Computed antibody Fv designs against a bacterial PadR N-terminal domain-containing protein

The target is a bacterial transcription regulator PadR N-terminal domain-containing protein; PadR-family proteins are DNA-binding regulators of gene expression. The binder is an antibody Fv, with a heavy chain variable domain (HC) and a light chain variable domain (LC). All structures here are computed models, and every reported gain, loss or neutral effect is likewise a computational estimate, not a measurement. Residues are numbered sequentially along each chain as shown.

Target sequence: MASPDALRGHVDAMLLSVLADGPVHGYGAIERIRERSDGALDFPSGTVYPALKRLEGRGLIEGEWASSGRSKRVYRLTPAGTRALADERSDWAATSTVISRVLGAARA

Starting design: VH: EVQLQQSGAELARPGASVKLSCKASGYTSTYRLMQWVKQRPGQGLEWIGAIGLYNGNTRYIQNFKGKATLTADKSSSTAYMQLSSLASEDSAVYYCARRNYRSPSIGLDYWGQGTSVTVSS VL: DIVMTQSPASLSMAIGEKVTIRCITSTDLEFVLNWYQQKPGEPPKLLISETDDLQPGVPSRFSSSGYGTDFVFTIENMLSEDVADYYCLQGLGGIYTFGGGTKLEIK

Structure prediction before any mutation:
Amino acid sequence: MASPDALRGHVDAMLLSVLADGPVHGYGAIERIRERSDGALDFPSGTVYPALKRLEGRGLIEGEWASSGRSKRVYRLTPAGTRALADERSDWAATSTVISRVLGAARA
Amino acid sequence: EVQLQQSGAELARPGASVKLSCKASGYTSTYRLMQWVKQRPGQGLEWIGAIGLYNGNTRYIQNFKGKATLTADKSSSTAYMQLSSLASEDSAVYYCARRNYRSPSIGLDYWGQGTSVTVSS
Amino acid sequence: DIVMTQSPASLSMAIGEKVTIRCITSTDLEFVLNWYQQKPGEPPKLLISETDDLQPGVPSRFSSSGYGTDFVFTIENMLSEDVADYYCLQGLGGIYTFGGGTKLEIK
Repeated sequence: MASPDALRGHVDAMLLSVLADGPVHGYGAIERIRERSDGALDFPSGTVYPALKRLEGRGLIEGEWASSGRSKRVYRLTPAGTRALADERSDWAATSTVISRVLGAARA
Repeated sequence: EVQLQQSGAELARPGASVKLSCKASGYTSTYRLMQWVKQRPGQGLEWIGAIGLYNGNTRYIQNFKGKATLTADKSSSTAYMQLSSLASEDSAVYYCARRNYRSPSIGLDYWGQGTSVTVSS
Repeated sequence: DIVMTQSPASLSMAIGEKVTIRCITSTDLEFVLNWYQQKPGEPPKLLISETDDLQPGVPSRFSSSGYGTDFVFTIENMLSEDVADYYCLQGLGGIYTFGGGTKLEIK
């Protein structure tokens, strides 16, 4: 099972994917990744929050402070984020096939 | 619409084992983790651990390592908890619970009705 | 391990009075703390998530506030139907911890 460090280069795509389920705050995104990976991926906030900031700076997601104050920032996909997610899914499908053949995982 | 159906009450002797089940139905195909919680009579709630329904990955709080064994059958969306070496302190109601992934909240929204385990000498 | 100290352990209130329950944590949770109600013979029911988000169908007399390590749960104008046990809960890092609970009774 892959470690969170080995998958850090893919955290941006995972965040886009879980935000496709609807808006949520950063802790909720961490929980969506944990739930969707059946507990295999437990990214620390020190990995996730910089990634959210990076995605927001690229215009792929947008954040809004909740009406209950400035303690909760809720993120959602933008149209550009939706397109980027589709590209990430296509690229991963191709990449994972190639890596699996080189590593011999398909023979298992 | 999501329902967690737990198995029926168990009566066991000290030293025995019991296996409890929790079947998920409704919109459960999007939920992968099942949480387990213990509550002794007149006592508070105590988290036991969690299991991934598709990959079988488990996490336990230290107090329940060796006491509880979590397994799952993904084809039936059913989680199981086996309690071994039963003692009087294991007499409790055991709940399964899950998060509603469609909700923006991250709380445990869905709870089974609980399974009562009674250990009597 | 995160320690959740919930107080009081029990509380007797008259109908119409204000109920106050506190939850003190050993770790900074920011806003990530949930409140549950449990009536006799029933499983816990989520009332409030992320400190102050009332769940659908929960009456507005229920509220909660706090940040970091100190959280307060309030019922304005207690009704007989509010007789229950109440728990705070955190799930940081996928490990859940409940407060010790508060038994709420009618005086």

The site on the target is largely a helical stretch from Tyr27 to Ser37, flanked by loops at Pro23 to His25, Asp38 to Asp42 and Ser68 to Lys72. It is rich in charge: Arg32, Arg34, Arg36 and Lys72 lie among Glu31, Glu35, Asp38 and Asp42. In the starting design, the first incumbent, HC covers the helix and the Asp38 loop, while LC covers Tyr27, His25 and Lys72.

The first design combines three HC changes: Leu53 to Met in CDR-H2, and Arg102 to Val and Ser105 to Gly in CDR-H3. It is predicted to boost binding and becomes the incumbent. Met53 merely grazes target Asp38, as Leu53 did. Val102 gains a backbone hydrogen bond to target Arg32, where Arg102 had no steady contact, and HC Tyr101 gains hydrogen bonds to Asp21 and, through its backbone, to Arg32. Removing a positive side chain near target Arg32 may ease repulsion, but the three changes are not separated.

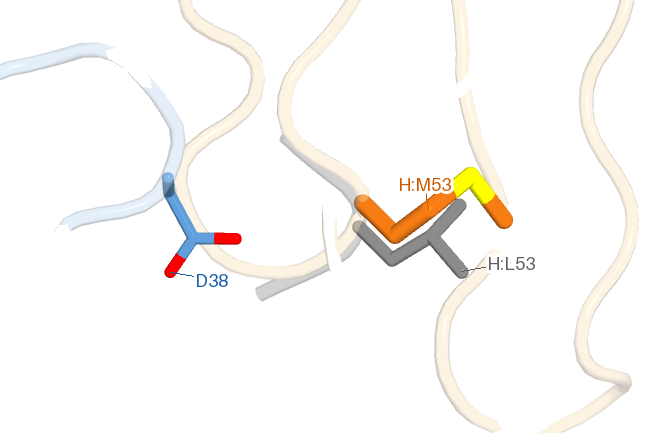
HC Leu53 to Met beside target Asp38, with the old side chain in gray, the new one in orange and the target residue in blue. Dashes in these pictures mark polar contacts in a single prediction; the text counts only contacts that most of the models share.

Another design carries HC Gly52 to Leu, HC Tyr54 to Phe and LC Leu92 to Pro. It is predicted to be severely harmful, and the incumbent stays. The model no longer settles on a reliable placement, so new contacts cannot be read. Previously, HC Gly52 sat lightly against target Asp38, HC Tyr54 packed on Asp38 and LC Leu92 in CDR-L3 packed on Tyr27. The much larger Leu52 may crowd the Asp38 side, though any of the three could contribute.

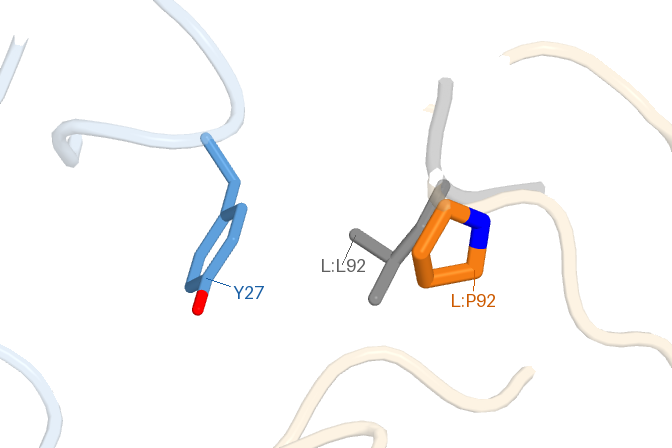
LC Leu92 to Pro near target Tyr27, with the variant laid onto the earlier design's pose.

HC Leu33 to Phe, in CDR-H1, is then paired with LC Phe31 to Gly, in CDR-L1. The pair is predicted to diminish binding greatly, again without a dependable pose, and is dropped. In the incumbent, HC Leu33 packs on target Arg34, Glu35 and Asp38, while LC Phe31 packs on His25, Tyr27, Ser71 and Lys72. Gly31 has no side chain to replace that aromatic packing, a likely part of the loss, but Phe33 cannot be excluded.

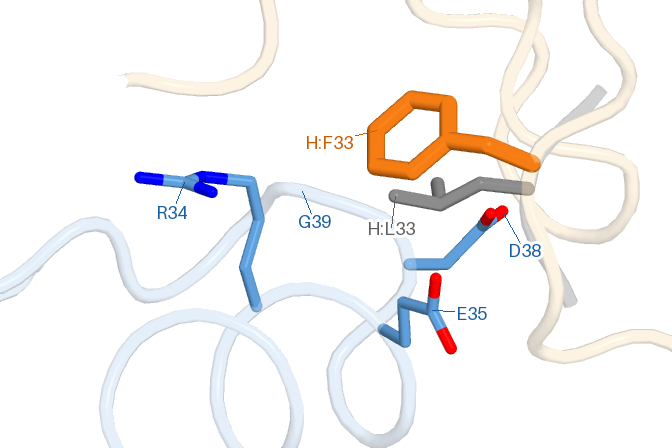
HC Leu33 to Phe near target Arg34, Glu35, Asp38 and Gly39.

The following design changes HC Tyr54 to Asn and Asn55 to Gly in CDR-H2, and Pro104 to Gln in CDR-H3. It is predicted to be helpful and becomes the incumbent. Asn54 keeps the backbone hydrogen bond to target Asp38 but gives up Tyr54's packing, and Gly55 also bonds to Asp38 through its backbone. Gln104 now packs on Val24 and Val74 while keeping its backbone bond to His25. HC Arg32 loses its contacts with Glu35, Arg36 and Asp38. The longer, polar Gln104 may suit the loop better than Pro, although the changes arrive together.

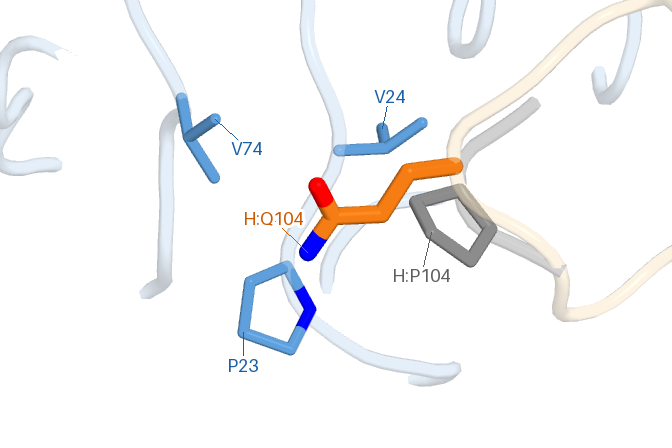
HC Pro104 to Gln near target Pro23, Val24 and Val74.

HC Leu33 to Gly is tested alongside LC Ser49 to Pro and LC Gly93 to Ser. Binding is predicted to suffer heavily, with no trustworthy pose, and the incumbent is kept. HC Leu33 had packed on target Arg34, Glu35 and Asp38, whereas LC Ser49 and Gly93 made only faint contacts, with Lys72 and with Arg34 and Asp42. Removing the Leu33 side chain is the most plausible cause, but it is not isolated.

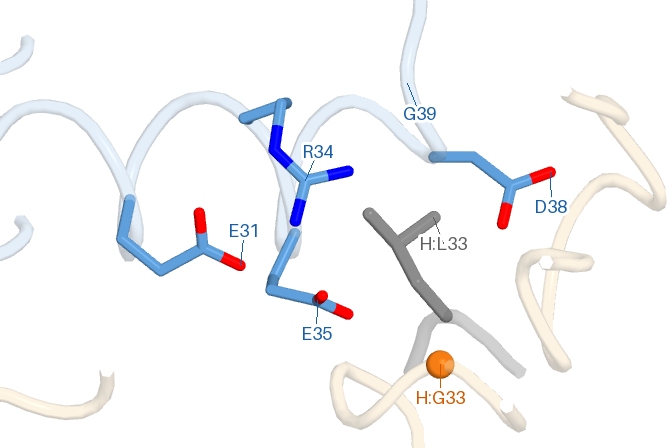
HC Leu33 to Gly near target Glu31, Arg34, Glu35, Asp38 and Gly39.

Two changes come next: HC Arg32 to Phe in CDR-H1 and LC Gly93 to Asn in CDR-L3. Together they are predicted to boost binding, and this design becomes the incumbent. Phe32 touches target Glu35 as lightly as Arg32 did, and Asn93 stays lightly against Arg34 and Asp42. Elsewhere, HC Leu33 packs on Gly39, while the side chains of HC Arg59 and Gln104 bond to the backbones of Gly39 and Pro23. LC Glu50 loses its packing on His25. The contacts at the changed positions do not explain the gain.

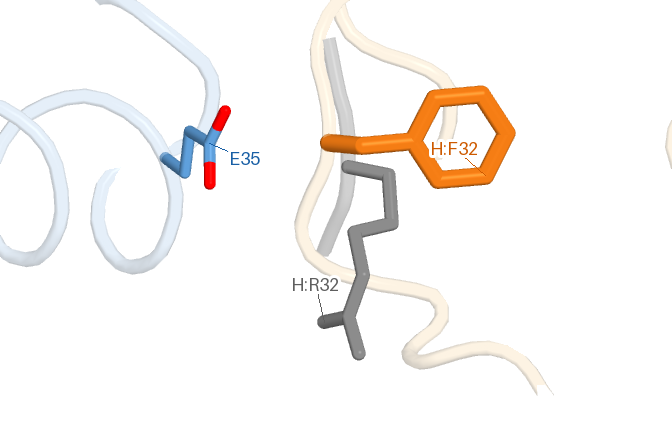
HC Arg32 to Phe near target Glu35.

HC Asn54 to Tyr, Gly55 to Asn and Gly105 to Ser form another design. It is predicted to be harmless, about level with the incumbent, which stays. Tyr54 regains packing on target Asp38, and both CDR-H2 residues keep their backbone bonds to it. Against that, HC Asn57 loses a side-chain bond to Asp38, and HC Gln104 loses contacts with Pro23 and Val24. These gains and losses may cancel.

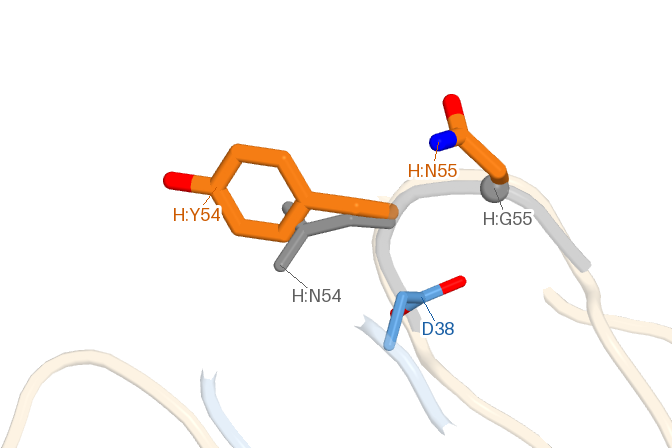
HC Asn54 to Tyr and Gly55 to Asn near target Asp38.

Three LC changes follow: Val32 to Pro, Ser49 to Asn and Asn93 to Arg. This design is predicted to be harmful and is not carried forward. Pro32 still packs on target Tyr27, but Asn49 loses its faint touch on Lys72. Arg93 lies lightly against Arg34, Asp42 and Pro44. LC Asp53 also loses its salt bridge with Lys72, and LC Glu30 its hydrogen bond to Tyr27. Placing a positive Arg93 beside target Arg34 may be unfavorable, despite Asp42 nearby.

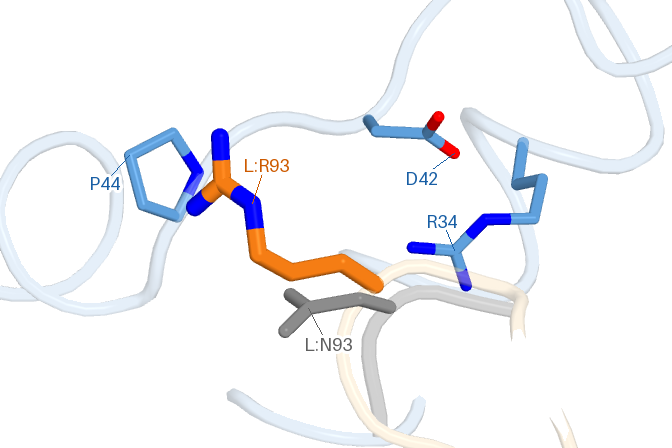
LC Asn93 to Arg near target Arg34, Asp42 and Pro44.

HC Leu33 to Phe returns, now with LC Gly94 to Ala. The design is predicted to diminish binding, so the incumbent remains. Phe33 keeps the packing on target Arg34, Asp38 and Gly39 and adds Glu35; Ala94 packs on Arg34. Yet HC Met53 loses its backbone bond to Asp38, HC Arg59 its bond to the Gly39 backbone and HC Arg99 its packing on Glu35. The larger side chains may displace these neighbors.

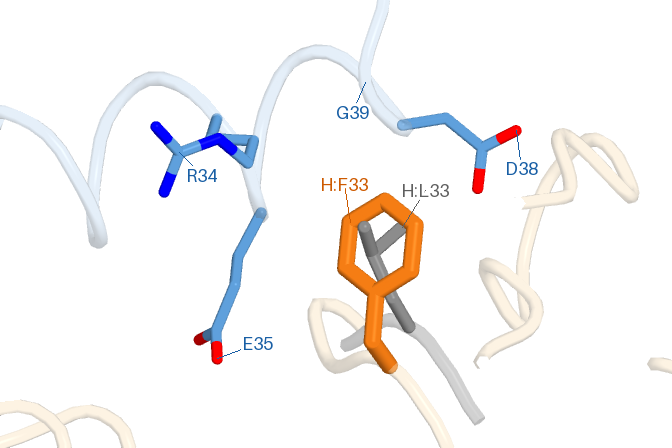
HC Leu33 to Phe near target Arg34, Glu35, Asp38 and Gly39, here tested with LC Gly94 to Ala.

A further design contains HC Tyr31 to Phe, HC Arg59 to His and LC Asp52 to Leu. It is predicted to be harmful and is set aside. Phe31 still packs on target Arg36 but no longer on Glu35. His59 has no steady contact, so Arg59's salt bridge with Asp42 disappears, as does the one between LC Asp52 and Lys72. Losing two opposite-charge pairs is a reasonable explanation.

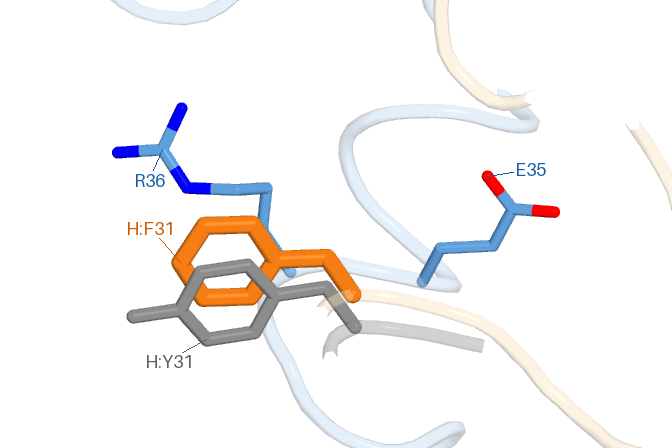
HC Tyr31 to Phe near target Glu35 and Arg36.

HC Tyr31 to Asn is combined with LC Gly94 to Trp. Binding is predicted to decrease, and the incumbent holds. Asn31 only skims target Glu35 and Arg36, where Tyr31 packed. Trp94 packs on Arg34 and Asp42 and hydrogen-bonds to Asp42, but HC Arg59 and Gln104 lose side-chain bonds to the backbones of Gly39 and Pro23. Small, non-aromatic Asn31 probably covers the helix less well, and the new Trp94 contacts do not make up the difference.

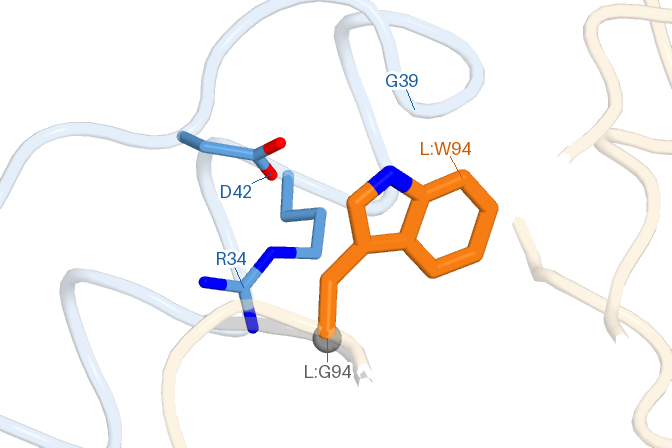
LC Gly94 to Trp near target Arg34, Gly39 and Asp42.

HC Gly52 to Arg, Gly56 to Arg and Tyr101 to Lys make up the next design. It is predicted to be severely harmful, with the binder's placement uncertain, and the incumbent stays. Tyr101 had hydrogen-bonded to target Asp21 and Arg36 and packed on Asp21, Arg32, Glu35 and Arg36. Lys101 lacks the aromatic ring and brings positive charge toward two arginines, a likely problem, though the two new CDR-H2 arginines may share the blame.

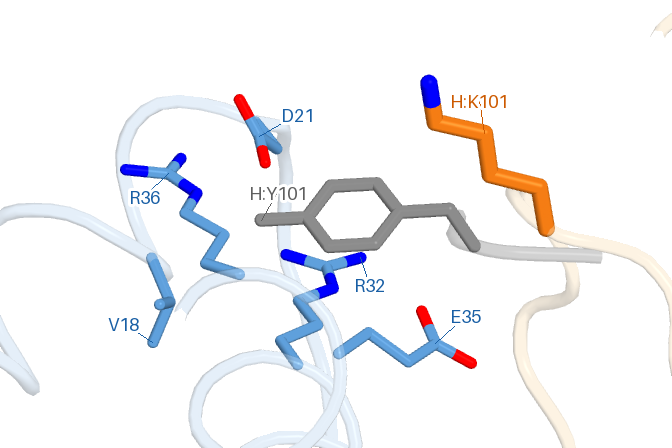
HC Tyr101 to Lys near target Val18, Asp21, Arg32, Glu35 and Arg36.

In CDR-H3, HC Arg99 to Lys is joined by HC Ile106 to Trp. The pair is predicted to be harmful and is not retained. Lys99 still packs on target Glu31 and Glu35 but loses Arg99's salt bridge with Glu35. Trp106 packs on Glu31, just as Ile106 did. The lost salt bridge may account for the drop, but the bulk of Trp106 is not ruled out.

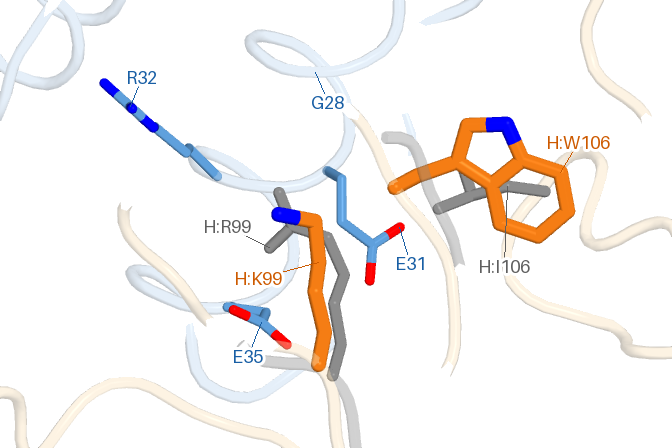
HC Arg99 to Lys and Ile106 to Trp near target Gly28, Glu31, Arg32 and Glu35.

HC Asn54 to Gln, LC Phe31 to Met and LC Asp52 to Glu are tried together. The result is predicted to be neutral, and the incumbent stays. Gln54 keeps the backbone bond to target Asp38. Met31 still packs on Tyr27 and Lys72 but leaves His25 and Ser71, while Glu52 exchanges a salt bridge with Lys72 for one with Arg70. Preserving the negative charge at LC 52 may help explain the tolerance.

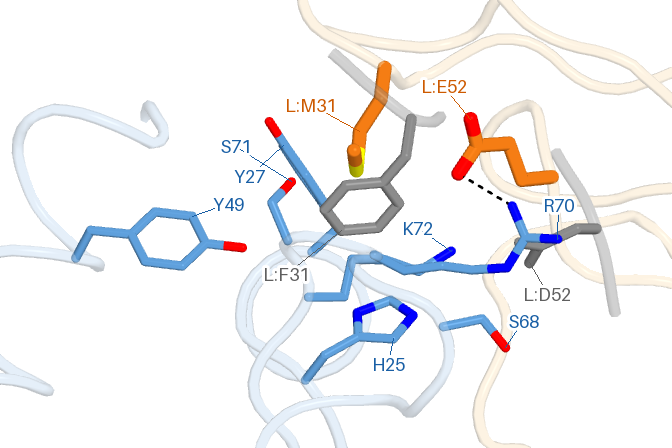
LC Phe31 to Met and Asp52 to Glu near target His25, Tyr27, Tyr49, Ser68, Arg70, Ser71 and Lys72.

Another combination has HC Ile106 to Lys, LC Phe31 to Tyr and LC Gly94 to Asp. It is predicted to diminish binding greatly, leaves no reliable pose and is rejected. Ile106 had packed on target Glu31, and LC Gly94 had lightly touched Arg34. Both new charges would therefore approach opposite ones, so simple charge matching does not explain the failure.

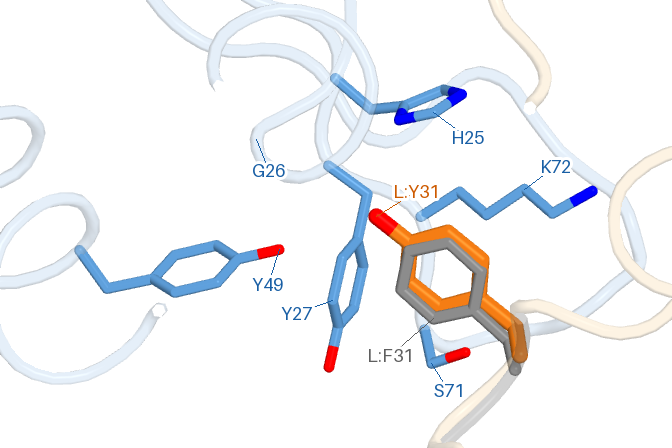
LC Phe31 to Tyr near target His25, Gly26, Tyr27, Tyr49, Ser71 and Lys72.

LC Phe31 to Tyr appears again, with HC Met53 to Gln and HC Val102 to Ile. This design is predicted to be harmless but no better, so the incumbent is unchanged. Gln53 and Ile102 keep their backbone bonds to target Asp38 and Arg32. Tyr31 retains all of Phe31's packing and adds hydrogen bonds to Tyr49 and the backbones of Gly26 and Tyr27. Meanwhile, HC Gly55 and Gly56 lose backbone bonds to Asp38, which may offset the gain.

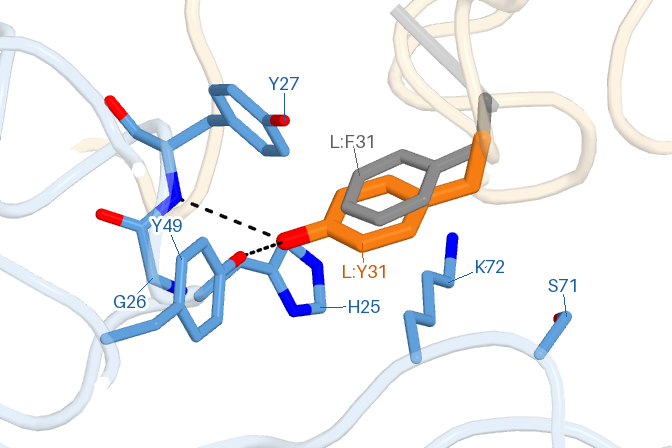
LC Phe31 to Tyr near target His25, Gly26, Tyr27, Tyr49, Ser71 and Lys72, here tested with HC Met53 to Gln and Val102 to Ile.

The overall best is the design that introduced HC Phe32 and LC Asn93 on top of the earlier HC changes Met53, Asn54, Gly55, Val102, Gln104 and Gly105. It is predicted to bind far better than the starting design, and its modelled interface is confident.

Best design: VH: EVQLQQSGAELARPGASVKLSCKASGYTSTYFLMQWVKQRPGQGLEWIGAIGMNGGNTRYIQNFKGKATLTADKSSSTAYMQLSSLASEDSAVYYCARRNYVSQGIGLDYWGQGTSVTVSS VL: DIVMTQSPASLSMAIGEKVTIRCITSTDLEFVLNWYQQKPGEPPKLLISETDDLQPGVPSRFSSSGYGTDFVFTIENMLSEDVADYYCLQGLNGIYTFGGGTKLEIK

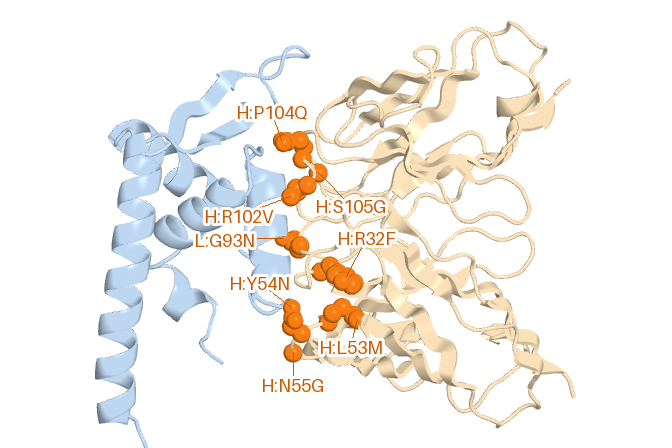
The whole final complex, with the target in pale blue, the binder in pale orange and the side chains that differ from the start as orange spheres.

For this target, the predictions favor an HC that grips the charged helix and an LC that covers Tyr27 and Lys72. HC Tyr31 and Tyr101 supply aromatic, polar side chains, and every replacement tried at either falls in a weaker design. HC 33 favors mid-sized, greasy Leu over Gly or Phe. HC Arg99 and Arg59 pair with target Glu35 and Asp42, while LC 52 appears to need a negative charge, Asp or Glu. LC 31 accepts Phe, Tyr or Met, but Gly appears only in a failed design. HC 54 is permissive, since its backbone contacts Asp38 whichever side chain is present. HC 104 favors Gln over Pro, with less certainty because the swap was never isolated. The predictions advise against large residues at HC Gly52, replacing HC Ile106 with Trp or Lys, substituting LC Gly94, and adding positive charge near the target's arginines. Most of these changes were tested in combination, so each lesson is a strong hint, not a proven rule.